The target was a putative bacterial tRNA (cytidine(34)-2'-O)-methyltransferase.

Target sequence: MNHIVLFEPEKPANVGNIIRTCMCLGADLVVVGYTSFDISDKSLKRAGMDYLSGVNITKYDTFDEFFANTSGEYRFVTRYSKKVYSEFDLSDNNKDYYLLFGRESTGLPHDLLRKNFEKTMRIPMVANARSLNLANSVAIVLSEAIRQQGFNNLATSEQIKGEDFLFEEDKKS

Starting nanobody, numbered sequentially along the chain: QLQLVESGGGLVQAGGSMRLSCAASRNIDGLWMGWHRQAPGKQRELVAKIQNDRINYADSVKGRFTISRDNTKNTVYLQMNSLKVEDTAVYYCAAREEFESSAYWGQGTQVTVSS

Computed backbone of the complex, before any changes:
Amino acid sequence: MNHIVLFEPEKPANVGNIIRTCMCLGADLVVVGYTSFDISDKSLKRAGMDYLSGVNITKYDTFDEFFANTSGEYRFVTRYSKKVYSEFDLSDNNKDYYLLFGRESTGLPHDLLRKNFEKTMRIPMVANARSLNLANSVAIVLSEAIRQQGFNNLATSEQIKGEDFLFEEDKKS
Amino acid sequence: QLQLVESGGGLVQAGGSMRLSCAASRNIDGLWMGWHRQAPGKQRELVAKIQNDRINYADSVKGRFTISRDNTKNTVYLQMNSLKVEDTAVYYCAAREEFESSAYWGQGTQVTVSS
């Protein structure tokens, strides 16, 4: 199972976009630390995000609480890593992968990154690039994980309207 | 490097009591310390954890088990009272440094509760 872990996300719009990505791609969401806004189902419904009510969301006050209550493979997304995110083996469908992302403004805590440096991974960008949007960073890394896993439990063809819907005749007749 | 050595396990009758000890090779002040257990054919589960003054227990042991620490002896204890057959497992001491995603583990000590 893939888990997206957000440390103190600062922007409600990013969290909303990430919840939608988790819903569509079959990932859980974990939030660690402080948020200035409510991430409850009620708050999301007020924002017109009813689509997002199916995602499992877990909150922890600290990283130590998070690590003590979870088990699996941890990967820390940061510009400071010397290894590209695709260099890591995320392919085992029987493992839990926790993909950790930091605050929009300051990223993950530097002491956390130093103590876990061998588990850090980078999104490669042009040399002068500013930071990517948090929701986009999540989508990039989660997409690589599910690609390595072979898109298990994800539809690879249109299931609601049917695989040949685009070429089917109009049903009005 | 941190080494953890458990002691105090053994055989006990249901309703009895037992105290486990976990001695650390260095200062445990500020560390996340915990006890886990693994019954035959089951996954390892958290039993109790302590960091500074914060203590948590699994629901299955709440009110029966007490975790404590003595920082001057670098030792963590698990007092187990009102033991049940279901408490039979290998008990492991674990420690985690602040922000460390990996834990240090002891070798485990067998606790067997007979009916």

Every binding outcome here came from assessing the interfaces of predicted structures, and nothing was measured.

## Mutant 1: E100Y

E100Y, in the binder's CDR3 loop, was predicted to diminish binding relative to the starting nanobody. The glutamate lay near target E118, so a neutral tyrosine might have relieved repulsion between two negative charges. However, the mutant could not be placed reliably on the target, and the starting sequence remained the working design.

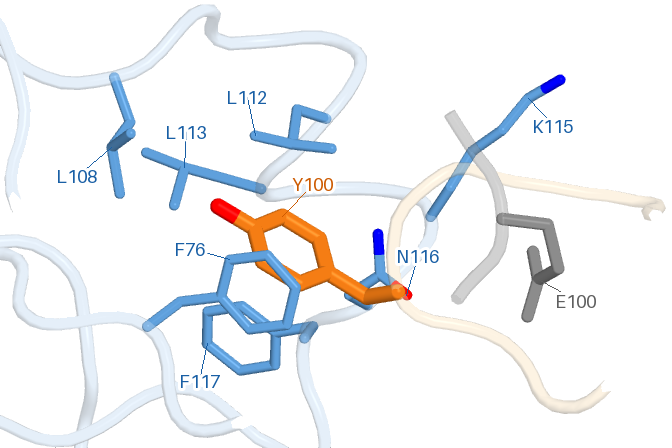
E100Y overlaid on the earlier pose, with the old side chain in gray, the new one in orange and target residues, including L112, K115 and N116, in blue. Here and below, any dashes link polar atoms that lie close in one sampled model; some don't hold up in repeat predictions, and the text doesn't count them.

## Mutant 2: F99L

The neighboring CDR3 edit F99L was computed to be favorable. Phenylalanine had rested against target helix residues F63, D111 and L112, while its backbone hydrogen-bonded to target D64 and N116. Leucine gave up F63 but kept the other contacts, suggesting that a smaller hydrophobic side chain fitted more comfortably. F99L was carried into the working design.

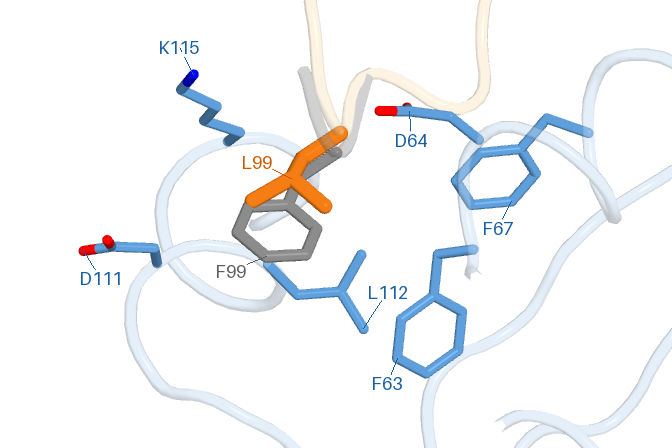
F99L beside target F63, D64, D111 and L112.

## Mutant 3: R96F

R96F, also in CDR3, was expected to reduce affinity sharply. Arginine had lain against target F67 and donated a hydrogen bond to its backbone. Phenylalanine's ring cannot make that bond, a possible reason for the loss, although no dependable pose emerged to confirm it.

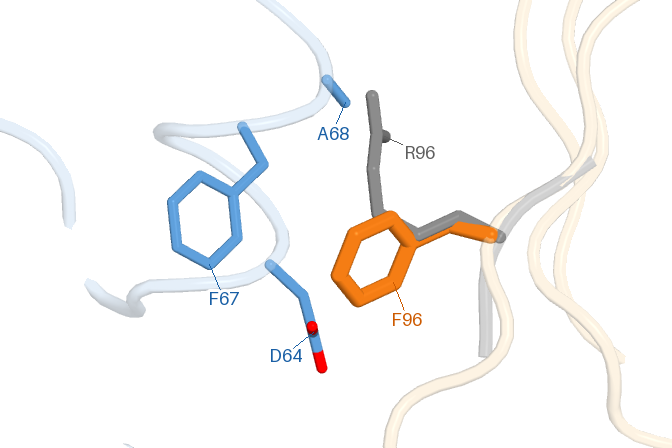
R96F overlaid on the earlier pose, near target D64, F67 and A68.

## Mutant 4: L99W

Predicted binding was essentially unchanged by L99W. Tryptophan preserved leucine's contacts and also reached target F63, P109 and K115. Nearby, binder E97 gained a salt bridge to target K115, while binder E98 lost its backbone hydrogen bond to that lysine. The gains and losses may have cancelled, and the working design kept leucine.

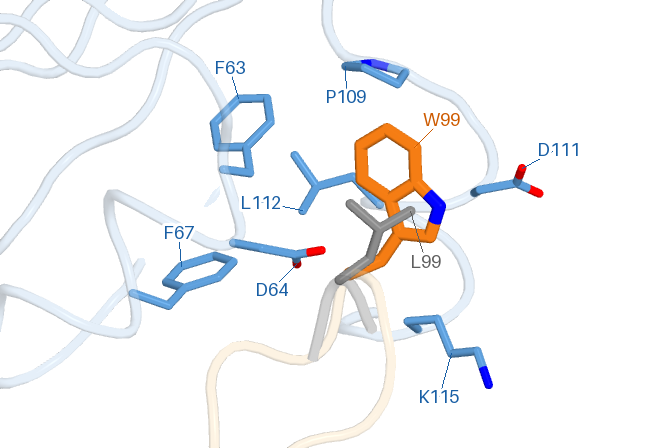
L99W among target F63, P109, D111, L112 and K115.

## Mutant 5: R96K

The charge-preserving edit R96K was computed to be unfavorable. Lysine is shorter than arginine and lacks its flat guanidinium group, so it may have been less able to lie against target F67 while bonding to its backbone. Its own contacts were uncertain, but positive charge alone appeared insufficient.

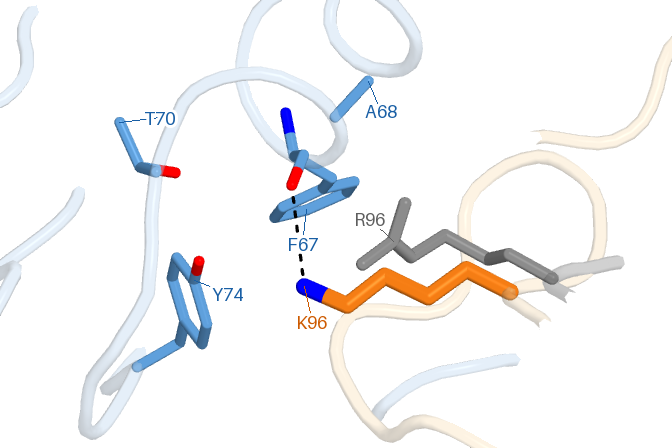
R96K with target F67, A68, T70 and Y74.

## Mutant 6: E100L

E100L was predicted to diminish binding greatly. In the working design, the glutamate leaned on target K115, where a negative charge could be useful. Leucine, like tyrosine before it, removed that charge and yielded no trustworthy pose, hinting that a more hydrophobic surface was no substitute.

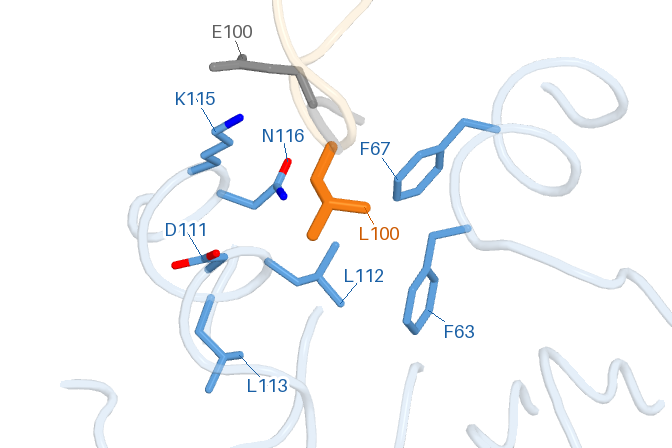
E100L superimposed on the earlier pose, beside target L112, K115 and N116.

## Mutant 7: E98D

Shortening a CDR3 side chain with E98D was expected to reduce affinity substantially. The glutamate had made a backbone hydrogen bond to target K115, despite sitting near the like-charged target D64. Aspartate holds the same charge closer to the backbone and may have disturbed the loop, but the modelled complex was too uncertain to tell.

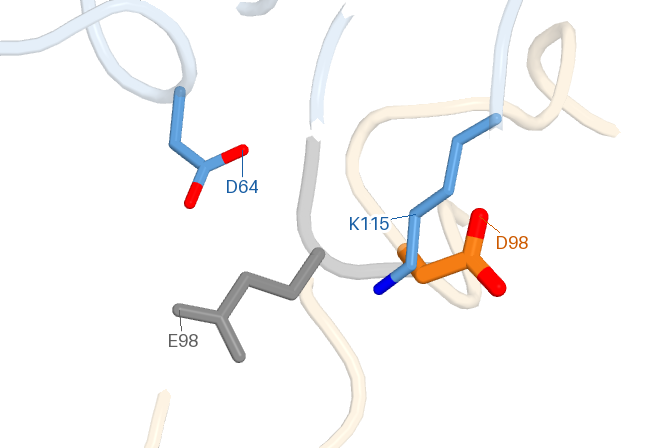
E98D overlaid on the earlier pose, with target D64 and K115.

## Mutant 8: R96V

R96V was computed to be strongly unfavorable. Short, branched valine offers neither arginine's reach nor a side-chain donor for the backbone of target F67, and the mutant had no reliable placement. Together with the phenylalanine and lysine results, this suggested that both length and hydrogen-bond geometry mattered.

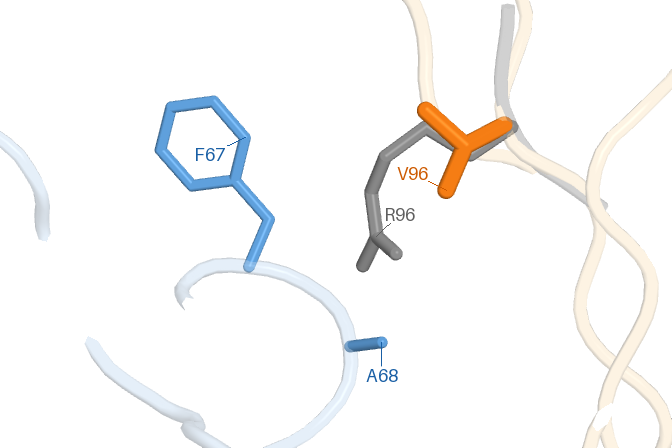
R96V set on the earlier pose, next to target F67 and A68.

## Mutant 9: L99T

With L99T, binding was predicted to diminish steeply. Leucine had nestled against target D111 and L112, a surface that the shorter, more polar threonine would probably cover poorly. The new contacts could not be established, so that explanation remained an inference.

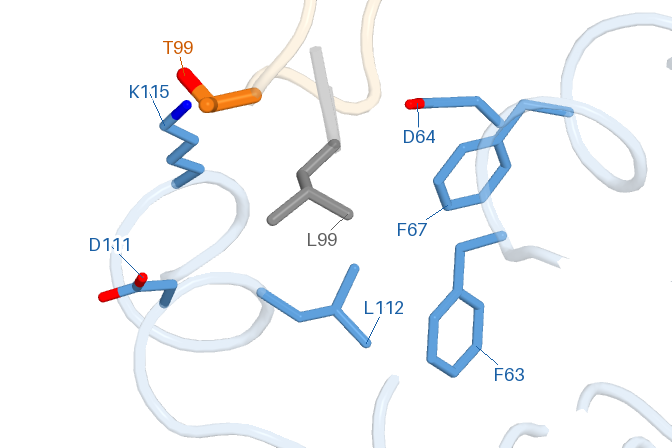
L99T overlaid on the earlier pose, near target F63, D111 and L112.

## Mutant 10: K49R

The CDR2 edit K49R was predicted to boost binding greatly. Lysine, hydrogen-bonded to target N69 in the starting model, only grazed target E65, A68 and N69 in the working design. Arginine settled against E65 and A68 and hydrogen-bonded to the backbone of target D64, although binder W32 lost contact with A68. The longer side chain and broader polar tip probably gripped this helix better. K49R joined F99L in the working design.

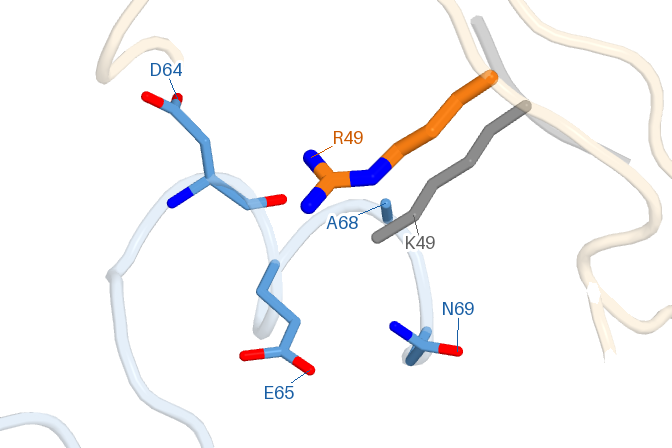
K49R alongside target D64, E65, A68 and N69.

## Mutant 11: E98S

E98S was computed to be highly unfavorable. Serine removed the negative charge near target D64 and could in principle have kept the backbone bond to target K115, yet no convincing pose resulted. The old contacts did not explain this loss.

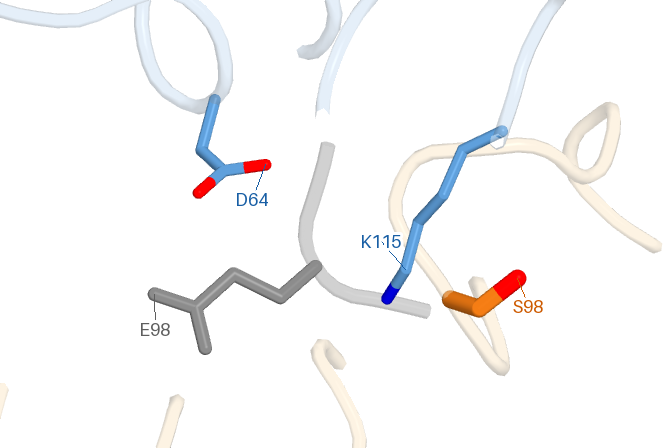
E98S superimposed on the earlier pose, with target D64 and K115.

## Mutant 12: L99K

Introducing a charge with L99K was expected to reduce affinity severely. Lysine might have paired with target D111, but it also brought a charged group toward hydrophobic target L112, where leucine had rested. The cost of shedding water there may have dominated, though the mutant's position was unresolved.

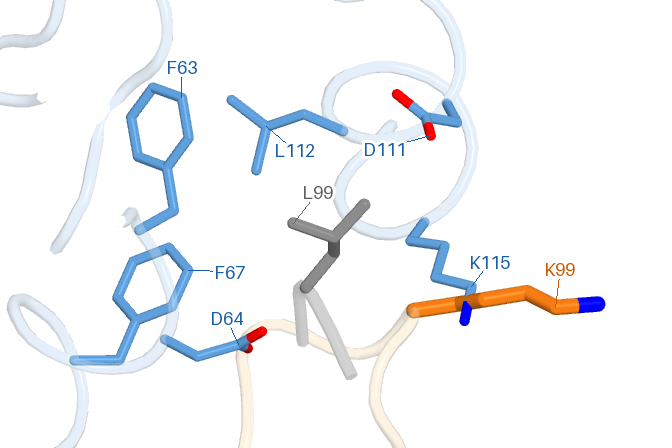
L99K set on the earlier pose, among target D64, D111, L112 and K115.

## Mutant 13: E97D

In CDR3, E97D was predicted to diminish binding markedly. Glutamate had only brushed target D64, whereas aspartate formed a salt bridge with target K115. That apparent gain left the outcome unexplained, a reminder to judge the whole interface rather than one attractive contact.

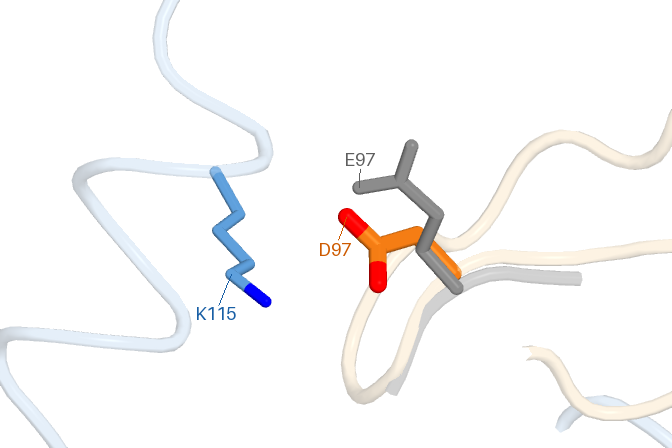
E97D next to target K115.

## Mutant 14: L99F

The reversion L99F, now alongside binder R49, was computed to be very unfavorable. Phenylalanine kept leucine's contacts, regained target F63 and restored the salt bridge from binder E97 to target K115. These additions did not account for the loss, but the direction agreed with the earlier comparison: leucine was preferred with either lysine or arginine at binder position 49.

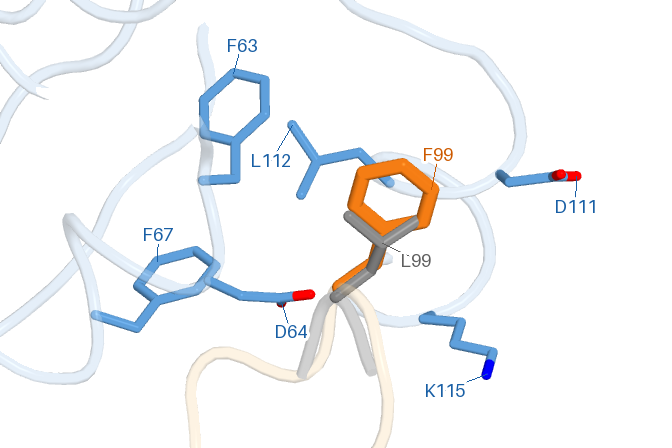
L99F beside target F63, D111, L112 and K115.

## Mutant 15: W32K

W32K, in CDR1, was expected to reduce affinity by a wide margin. Tryptophan had lain against target D64, and lysine kept that contact while adding a salt bridge. Exposed ion pairs often contribute little because water competes for them, so this one may not have compensated for losing the broad, rigid ring.

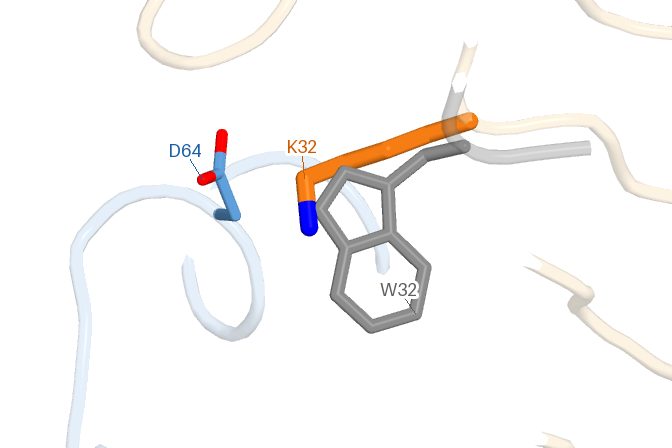
W32K with target D64.

## Mutant 16: E98G

Removing a side chain with E98G was computed to be strongly unfavorable. Glycine may have loosened the backbone that bonded to target K115, though there was no reliable pose to inspect. Since aspartate and serine also fared badly, the loop seemed to depend on glutamate itself, despite the nearby target D64.

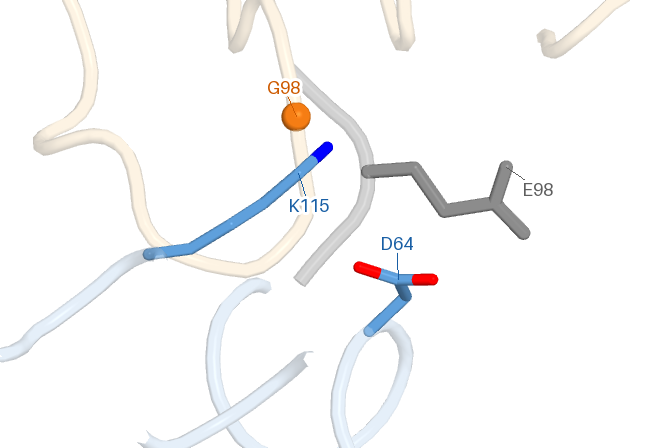
E98G overlaid on the earlier pose, near target D64 and K115.

## Mutant 17: S102W

The CDR3 edit S102W was predicted to diminish binding drastically. Serine had hydrogen-bonded to K119 in a target loop. Tryptophan removed the hydroxyl and added considerable bulk, either of which might explain why the mutant could not be positioned with confidence.

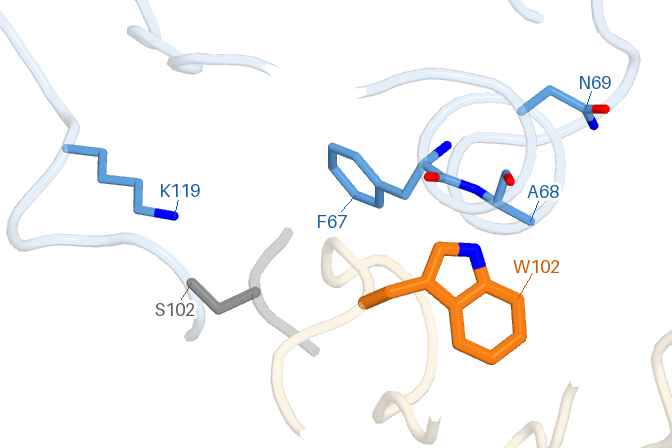
S102W set on the earlier pose, with target F67, A68, N69 and K119.

## The resulting design

The best design overall was K49R+F99L. These edits were expected to enhance affinity greatly over the start, and the modelled interface carried moderate confidence.

Final sequence: QLQLVESGGGLVQAGGSMRLSCAASRNIDGLWMGWHRQAPGKQRELVARIQNDRINYADSVKGRFTISRDNTKNTVYLQMNSLKVEDTAVYYCAAREELESSAYWGQGTQVTVSS

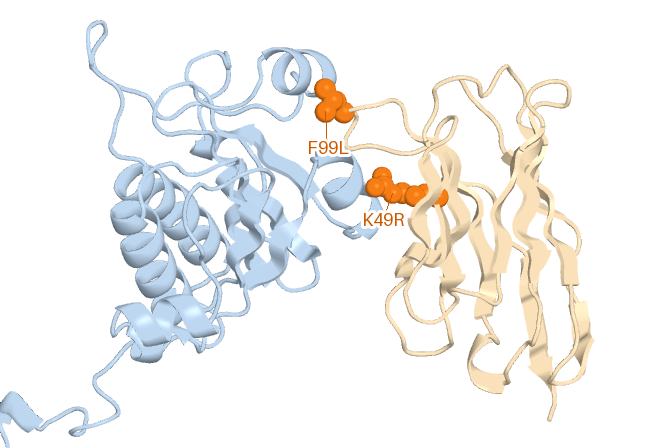
The whole final complex, with the target in pale blue, the binder in pale orange and the K49R+F99L side chains as orange spheres.

## What the target wanted

The predictions favored arginine at binder positions 49 and 96, each lying against the target's helical surface and hydrogen-bonding to its backbone, at D64 and F67 respectively. At binder position 99 they favored leucine against target D111 and L112. Tryptophan did about as well there, but phenylalanine, threonine and lysine did worse.

They also favored keeping the aromatic binder W32 against target D64, full-length glutamates at binder positions 97, 98 and 100, and the small, polar binder S102 beside target K119. Binder S101 touched target F67, Y74 and F76 and hydrogen-bonded to N116 and K119, so it looked central, although it was never varied.

The predictions argued against shortening or neutralizing the CDR3 glutamates as tried here, replacing binder R96, or adding tryptophan's bulk at position 102. Neither an extra salt bridge nor the removal of an apparent charge repulsion was enough to improve predicted binding.